Substitutions in a minibinder against a NUDIX domain protein

The target was a NUDIX domain-containing protein from Mycoplasmatota.

Target sequence: MLEKSCGAIIFRKFRFQTKVLLVKQLNNIWIFPKGHIEGNETPVETAHREVMEETKIKNFHIIPDIKYVDNYVITSTGNDKEVTYFLAYTHDNEVPKHVSGESKKAKYFSIKRAYKIIKNQAPREFLLDAYEKYQNLNISTHK

Starting binder sequence: MSERQRRLKKIGYKIVDMYEQTPNEDPEVLKRLHEVVSSPNEGEELIALGEEFKEYPEFIALLKEALKEVRRILQ

A model of the two together, with the target as the first chain:
């Protein structure tokens, strides 16, 4: 079975620092919000829907040209698993909320704290590159 | 598909995704999970799966939180 999931690495500027949105999964792992592609969705459509469903954050902007792909093989089945994360950002002050039965927490973390709390190496590397790219976007509207 | 069925599907996929990443995953548990998430009676079958594999601590620890919500939806 081919398994594809999509999500987003979402940055938000707070007064004193930029933070990134994470969810705490039921297995106590912190990771970016993501989920399975449904029907005929594009990956970007899946990422928008899954972020909203998992965190209640709906007003954010995906940058579709900047993405990070985690590939692995599920040993017991031999199936490929692909998770695609898009760079994203928001200016809204929406408060993230987890969904019972799907996750335990949804929260913005400082970049340094997010780097420590994410234990898997590929997502940690994605965080750092995505943050560098976010800083270089020159979102020029200041007021 | 009903909103209830959609929520159960979502929970099932989350369990599959998390169990696939478990370091000592049991192939039979994973096979049964995939069969269950493909079923029209997924919610009831997830509950039954928890009883079938109750001696598998990594799987039961993961499933416990999800089943609270599954039971609420099926109520």
């Amino acid at each position: 079975m081919l398994e594809k999931s999509c999500g987003a690495i979402i940055f938000r500027k707070f007064r004193f620092q930029t933070k990134v949105l994470l969810v705490k999964q039921l297995n106590n792992i912190w990771i970016f919000p993501k989920g399975h592609i449904e029907g005929n969705e594009t990956p970007v459509e899946t990422a928008h829907r899954e972020v909203m469903e998992e965190t209640k954050i709906k007003n954010f902007h995906i940058i579709p040209d900047i993405k990070y792909v985690d590939n692995y093989v599920i040993t017991s089945t031999g199936n490929d698993k692909e998770v695609t994360y898009f760079l994203a950002y928001t200016h809204d002050n929406e408060v993230p909320k987890h969904v019972s039965g799907e996750s335990k927490k949804a929260k913005y973390f400082s970049i340094k704290r997010a780097y420590k709390i994410i234990k898997n190496q590929a997502p940690r590397e994605f965080l750092l590159d995505a943050y560098e790219k976010y800083q270089n976007l020159n979102i020029s509207t200041h007021k | 598909m009903s909103e209830r069925q959609r929520r159960l599907k979502k929970i099932g996929y989350k369990i599959v995704d998390m169990y696939e990443q478990t370091p000592n995953e049991d192939p039979e548990v994973l096979k049964r999970l995939h069969e269950v998430v493909s079923s029209p009676n997924e919610g009831e079958e997830l509950i039954a799966l928890g009883e079938e594999f109750k001696e598998y601590p990594e799987f039961i620890a993961l499933l416990k939180e999800a089943l609270k919500e599954v039971r609420r939806i099926l109520q």

All structures and binding outcomes here were computed, and none was measured.

The first design changed K to Y at position 10 and H to V at position 34. In the starting binder, K10 on helix 1 formed salt bridges with target E50, E53 and E102, while H34 on helix 2 only grazed the target. The prediction was that binding went down. No reliable bound pose emerged. Removing a positive charge from an acidic patch was a plausible cause, though the two substitutions could not be separated. The start remained the parent sequence, meaning the best design so far.

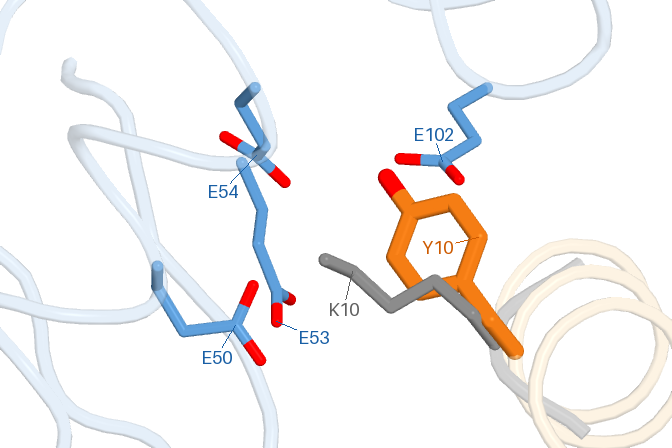
K to Y at position 10, overlaid on the parent pose, with the old side chain gray, the new one orange and target E50, E53, E54 and E102 blue. Dashes in these pictures mark polar contacts in a single prediction; the text goes by what most predictions agree on, which may be fewer bonds.

Next came E to P at position 25, in a binder loop where the glutamate hydrogen-bonded to target S76. With this substitution, engagement with the target was expected to be enhanced. The proline only brushed S76, so direct contacts did not explain the gain, but its ring may have stiffened the loop in a useful shape. This design became the parent sequence.

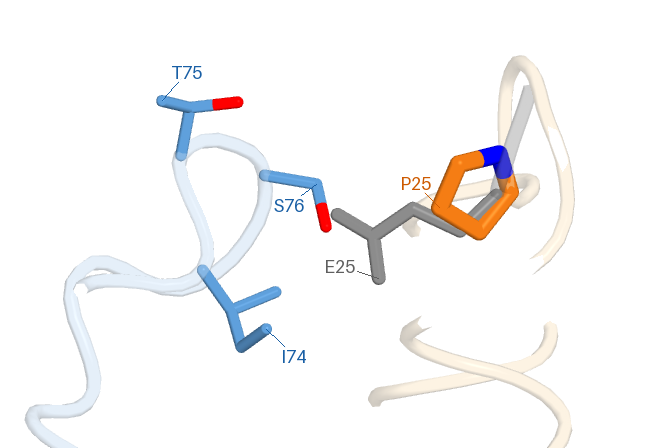
E to P at position 25, beside target I74, T75 and S76.

On helix 4, E to R at position 65 was paired with A to L at position 66. Binder E65 had rested against target L26 and K104, and A66 had lightly touched target L26 and G101. The binder carrying both was predicted to fall far short of the parent sequence. It could not be placed with confidence. Arginine may have been repelled by K104, or leucine may have crowded the target's loops.

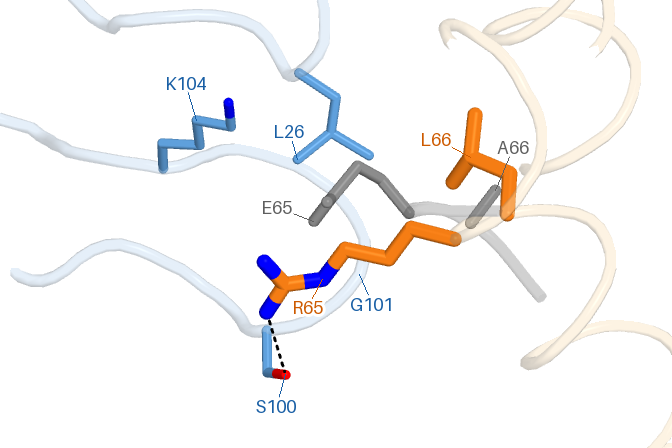
E to R at position 65 and A to L at position 66, near target L26, G101 and K104.

Further along helix 4 came E to Q at position 69, where the glutamate lay against target S100 and G101 and hydrogen-bonded to the serine. Predicted affinity was severely compromised, and the pose became uncertain. Glutamine is nearly the same size as glutamate, which suggested that the charge mattered, although E69 had no salt bridge to account for this.

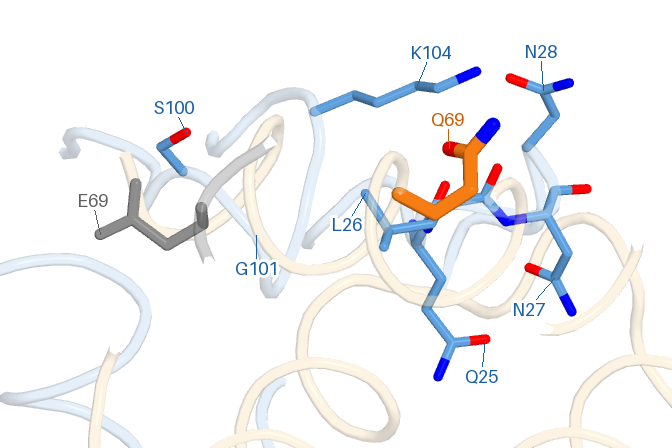
E to Q at position 69, overlaid on the parent pose near target S100, G101 and K104.

The following design changed M to T at position 18, on helix 1, where the methionine leaned on target Q25, L26 and N27. Compared with the parent sequence, it was predicted to reduce affinity greatly. No dependable pose was found. Threonine is polar and branches next to the backbone, so it may have suited neither the helix nor this close approach to the target.

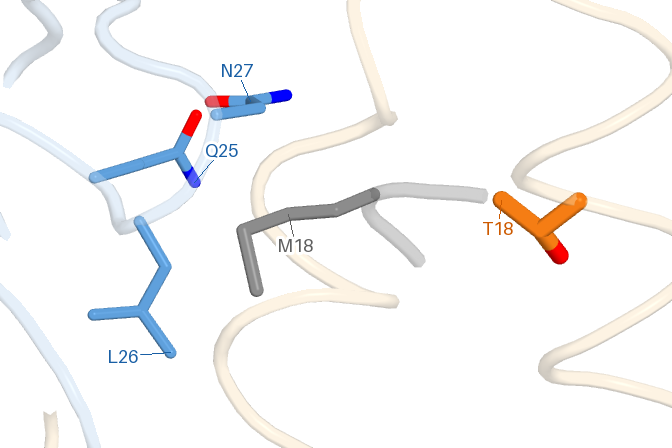
M to T at position 18, overlaid on the parent pose beside target Q25, L26 and N27.

Also on helix 1, Y to R at position 13 came with D to E at position 17. Both old residues touched target H36, and binder D17 also hydrogen-bonded to it and formed a salt bridge with target K81. The computed call was that binding stayed about flat. Binder R13 still lay against H36, while E17 paired with target K34 instead. Binder E20 lost its bridge to target K81 but gained a hydrogen bond to target S76. These and other shifts seemed to cancel, and the parent sequence was kept.

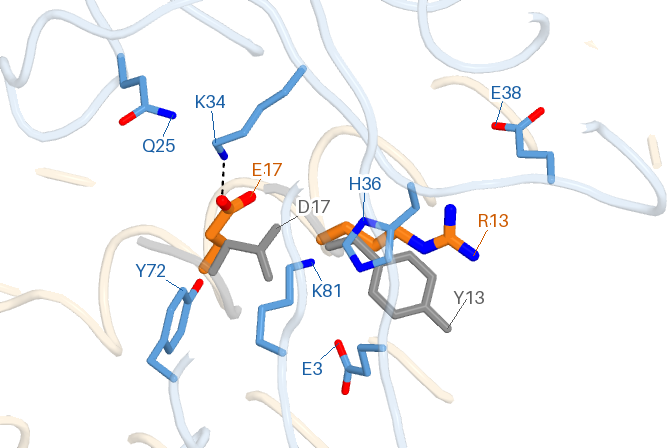
Y to R at position 13 and D to E at position 17, near target K34, H36 and K81.

Another design combined M to Q at position 18 with E to M at position 65. Both old side chains contacted target L26, with M18 also reaching target Q25 and N27, and E65 target K104. Once the binder took on this pair, its predicted engagement was badly impaired. Without a trustworthy pose, neither substitution could be singled out, though a polar side chain at position 18 was again a suspect.

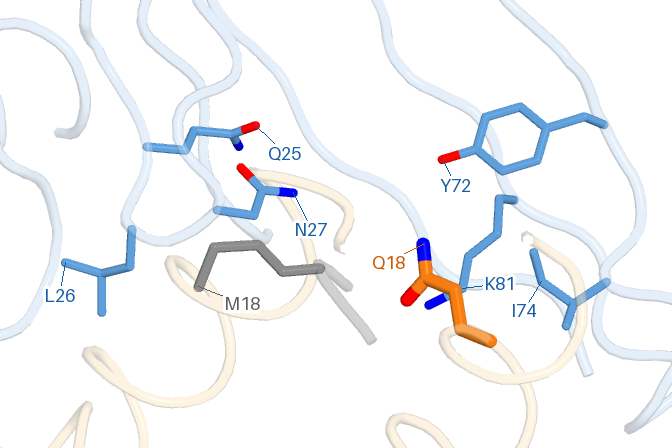
M to Q at position 18, overlaid on the parent pose near target Q25, L26 and N27.

M to A at position 18 was then tried with Q to L at position 21, one helical turn away. The methionine had covered target Q25 through N27, and the glutamine had hydrogen-bonded to target Y72. This binder outperformed the parent sequence in modelled binding and replaced it. Binder A18 sat against target N27, with a backbone hydrogen bond between them, and L21 lay on target Y72, while binder E65 lost contact with target L26. Alanine is small and favors helices, so it may have allowed a closer fit, but leucine could also have contributed. Methionine itself was evidently dispensable.

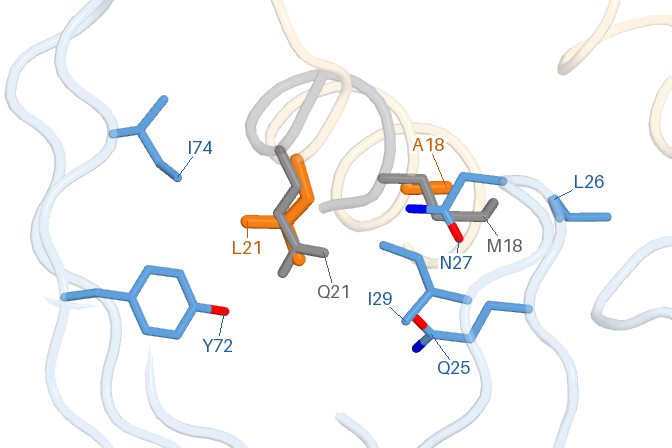
M to A at position 18 and Q to L at position 21, facing target L26, N27 and Y72.

The next design changed K to R at position 10 and L back to Q at position 21. The lysine had bridged to target E50, E53 and E102, and the leucine had touched target Y72. Predicted affinity was improved. Binder R10 kept those bridges and added packing against E53, while Q21 made only glancing contacts. Binder K14 gained a bridge to target E50, and binder R7 lost one to target E102. Arginine's broad charged group may have suited the glutamate cluster, though its effect was not isolated. The new parent sequence carried R10, A18 and P25.

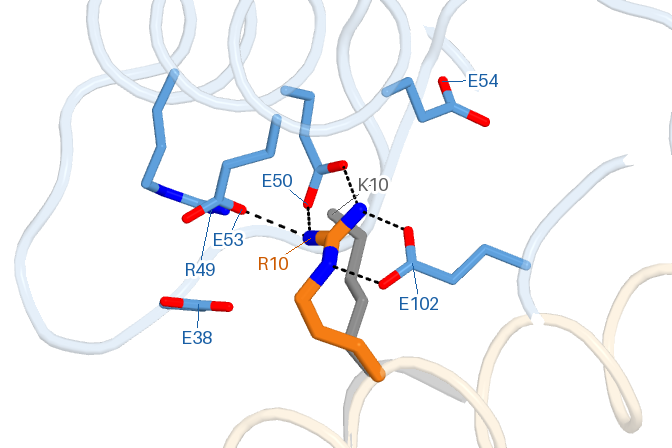
K to R at position 10, among target R49, E50, E53 and E102.

Q to Y at position 21 was paired with H to F at position 34. Binder Q21 had skimmed the surface around target Y72, and H34 had grazed target E3 and T77. Relative to the parent sequence, the pair was predicted to reduce affinity. The tyrosine settled against target K34, Y72 and N120, and the phenylalanine against target E3. Added contact need not help, and covering a charged glutamate with a nonpolar ring may have been costly.

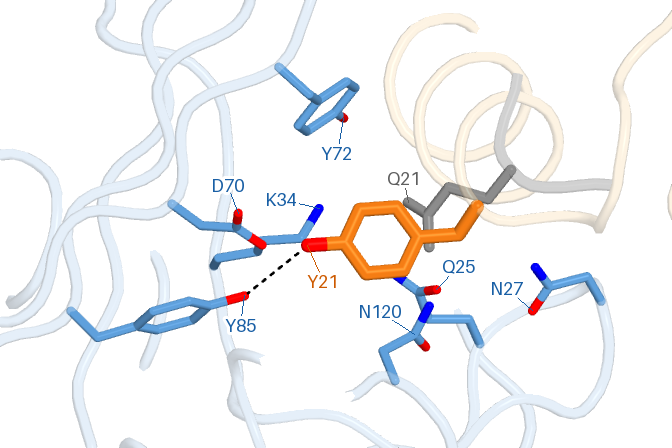
Q to Y at position 21, near target K34, Y72 and N120.

Nearer the start of helix 1, R to Y at position 7 came with I to S at position 11. Binder R7 had brushed target V99, S100 and E102, and I11 had pressed on target G101. The prediction put binding sharply down, with no well-defined pose. Serine may have been too small and polar to cover the glycine, although the lost positive charge near E102 could also have mattered.

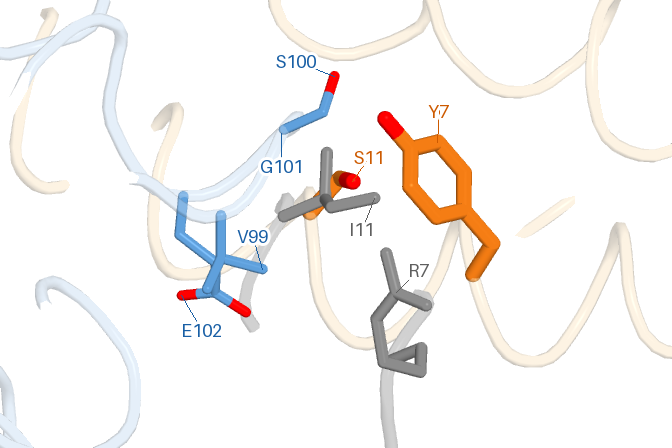
R to Y at position 7 and I to S at position 11, beside target V99, S100, G101 and E102.

Another design joined D to K at position 17 with A to M at position 66. The aspartate had a hydrogen bond to target H36 and a salt bridge to target K81, while the alanine just reached target L26 and G101. With these substitutions, engagement was expected to be greatly impaired. The binder's placement was unreliable. Lysine would have faced a like charge in K81, and methionine may have lacked room.

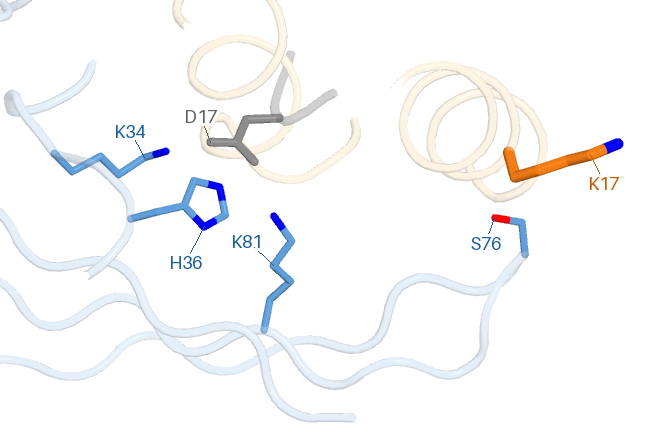
D to K at position 17, overlaid on the parent pose near target K34, H36 and K81.

V to I at position 16 altered a helix 1 residue with no consistent target contact. The resulting binder roughly matched the parent sequence in predicted binding. Isoleucine also stayed clear of the target, which probably explained the lack of effect, and it was not carried forward.

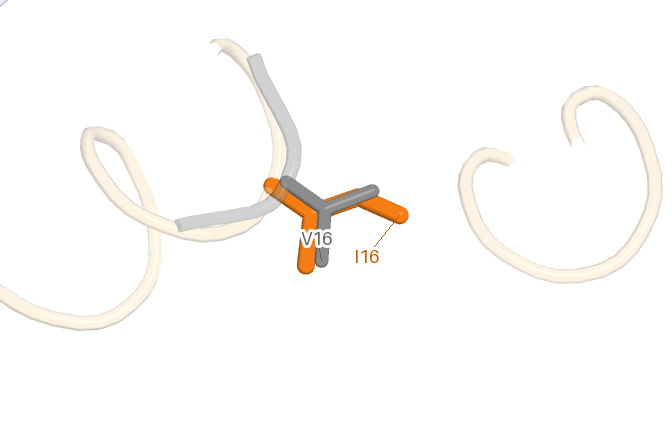
V to I at position 16, with no target residue close enough to draw.

E to D at position 20 was combined with A to L at position 66. Binder E20, on helix 1, had lain against target I74 and bridged to target K81, while A66 had scarcely met the target. Computed affinity was heavily compromised. The shorter aspartate lost the bridge, and the leucine pressed against target L26 and G101. Despite new salt bridges elsewhere, binder I11 came off target G101 and binder K14 lost its hydrogen bond to the target K34 backbone. Either substitution might have shifted helix 1 out of place.

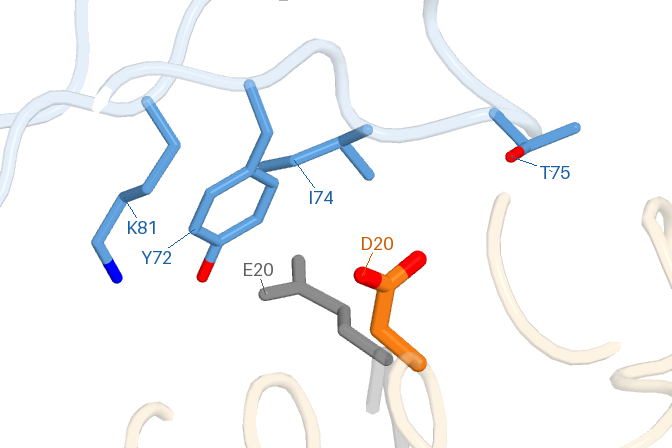
E to D at position 20, near target Y72, I74, T75 and K81.

On helix 3, E to V at position 42 replaced a residue that made no lasting contact with the target. Compared with the parent sequence, it was predicted to roughly preserve affinity. Valine made none either, so the site appeared to lie outside the interface. The parent sequence stood.

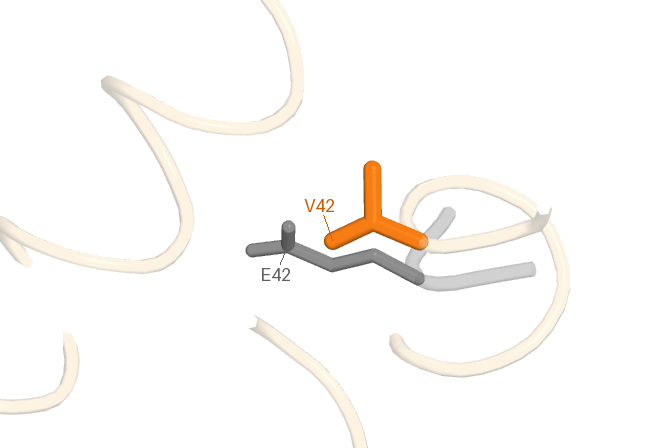
E to V at position 42, with no target residue within drawing range.

Back on helix 4 came L to W at position 62, where the leucine nestled against target L26 and N27. The modelled call was that binding dropped steeply. No convincing pose was obtained, possibly because tryptophan's large, rigid ring system could not fit against this target loop.

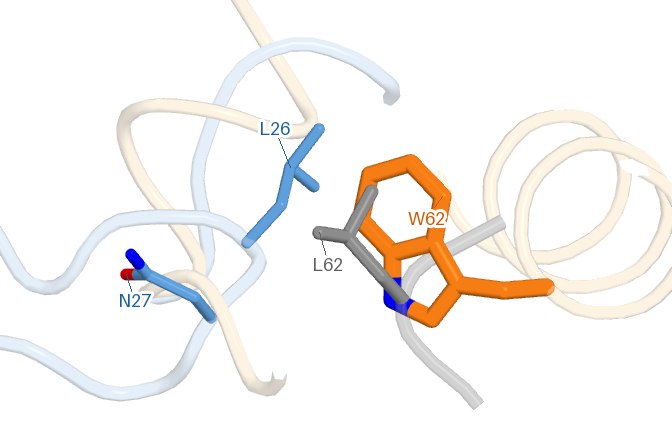
L to W at position 62, overlaid on the parent pose beside target L26 and N27.

Q to Y at position 21 was then made alone, replacing light contacts with target Q25, N27, I29, K34 and Y72. With tyrosine there, engagement was expected to be about preserved. The ring lay against target I29, Y72 and N120 and hydrogen-bonded to N120, but these contacts brought no clear gain and the substitution was not kept. This pointed to phenylalanine at binder position 34 as the liability in the earlier pairing.

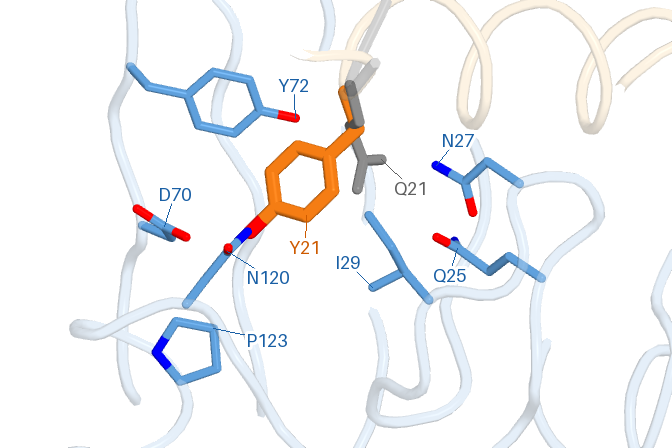
Q to Y at position 21, near target I29, Y72 and N120.

K to L at position 14 came with E to A at position 20. Binder K14, on helix 1, had bridged to target E50 and E54, touched target E102 and hydrogen-bonded to the target K34 backbone. Binder E20 had engaged target I74 and K81. The binder carrying both substitutions fell far below the parent sequence in predicted binding. Leucine kept only the E102 contact, and alanine had no stable partner. The lost charge pairs were the likely cause, though each position's share was unknown.

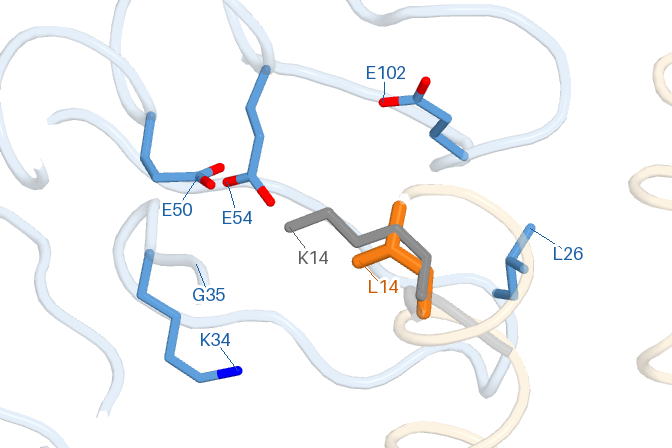
K to L at position 14, near target K34, E50, E54 and E102.

R to K at position 10 was paired with D to E at position 17. The arginine had bridged to target E50, E53 and E102, and the aspartate had held target H36 and K81. Predicted affinity was compromised. Lysine kept the bridges but lost the packing on E53, glutamate only grazed H36 and K81, and binder K14 lost its bridge to target E50. Both charges were conserved, so side-chain length and shape probably mattered at one or both sites.

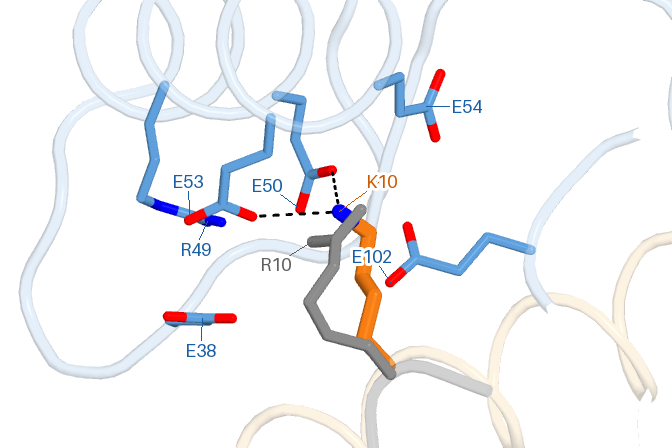
R to K at position 10, among target R49, E50, E53 and E102.

The best design overall carried K to R at position 10, M to A at position 18 and E to P at position 25. It had a confidently modelled interface and was predicted to bind far better than the start.

Final binder sequence: MSERQRRLKRIGYKIVDAYEQTPNPDPEVLKRLHEVVSSPNEGEELIALGEEFKEYPEFIALLKEALKEVRRILQ

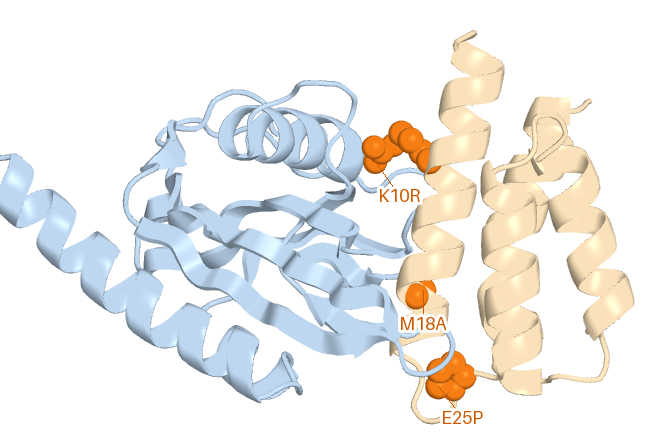
The final complex, with the target pale blue, the binder pale orange and the side chains that differ from the start as orange spheres.

Overall, the predictions favored a binder whose helix 1 brought positive charge to the target's acidic patch of E38, E50, E53, E54 and E102, using R6, R10 and K14. Further along that helix they favored negative charge, with binder D17 and E20 both reaching target K81. Packing came from binder I11 on target G101, Y13 on target H36 and a small A18 on target N27. Proline was preferred to glutamate at loop position 25. On helix 4, the predictions favored leucine over tryptophan at position 62, against target L26 and N27, and glutamate over glutamine at position 69, against target S100 and G101.

Binder positions 16, 21 and 42 tolerated the single substitutions tried, without predicted benefit, whereas threonine at position 18 was strongly disfavored. With less certainty, because the substitutions came in pairs, the predictions also argued against removing or reversing the interface charges of helix 1, putting phenylalanine at position 34, or replacing the alanine at position 66 with a bulky side chain.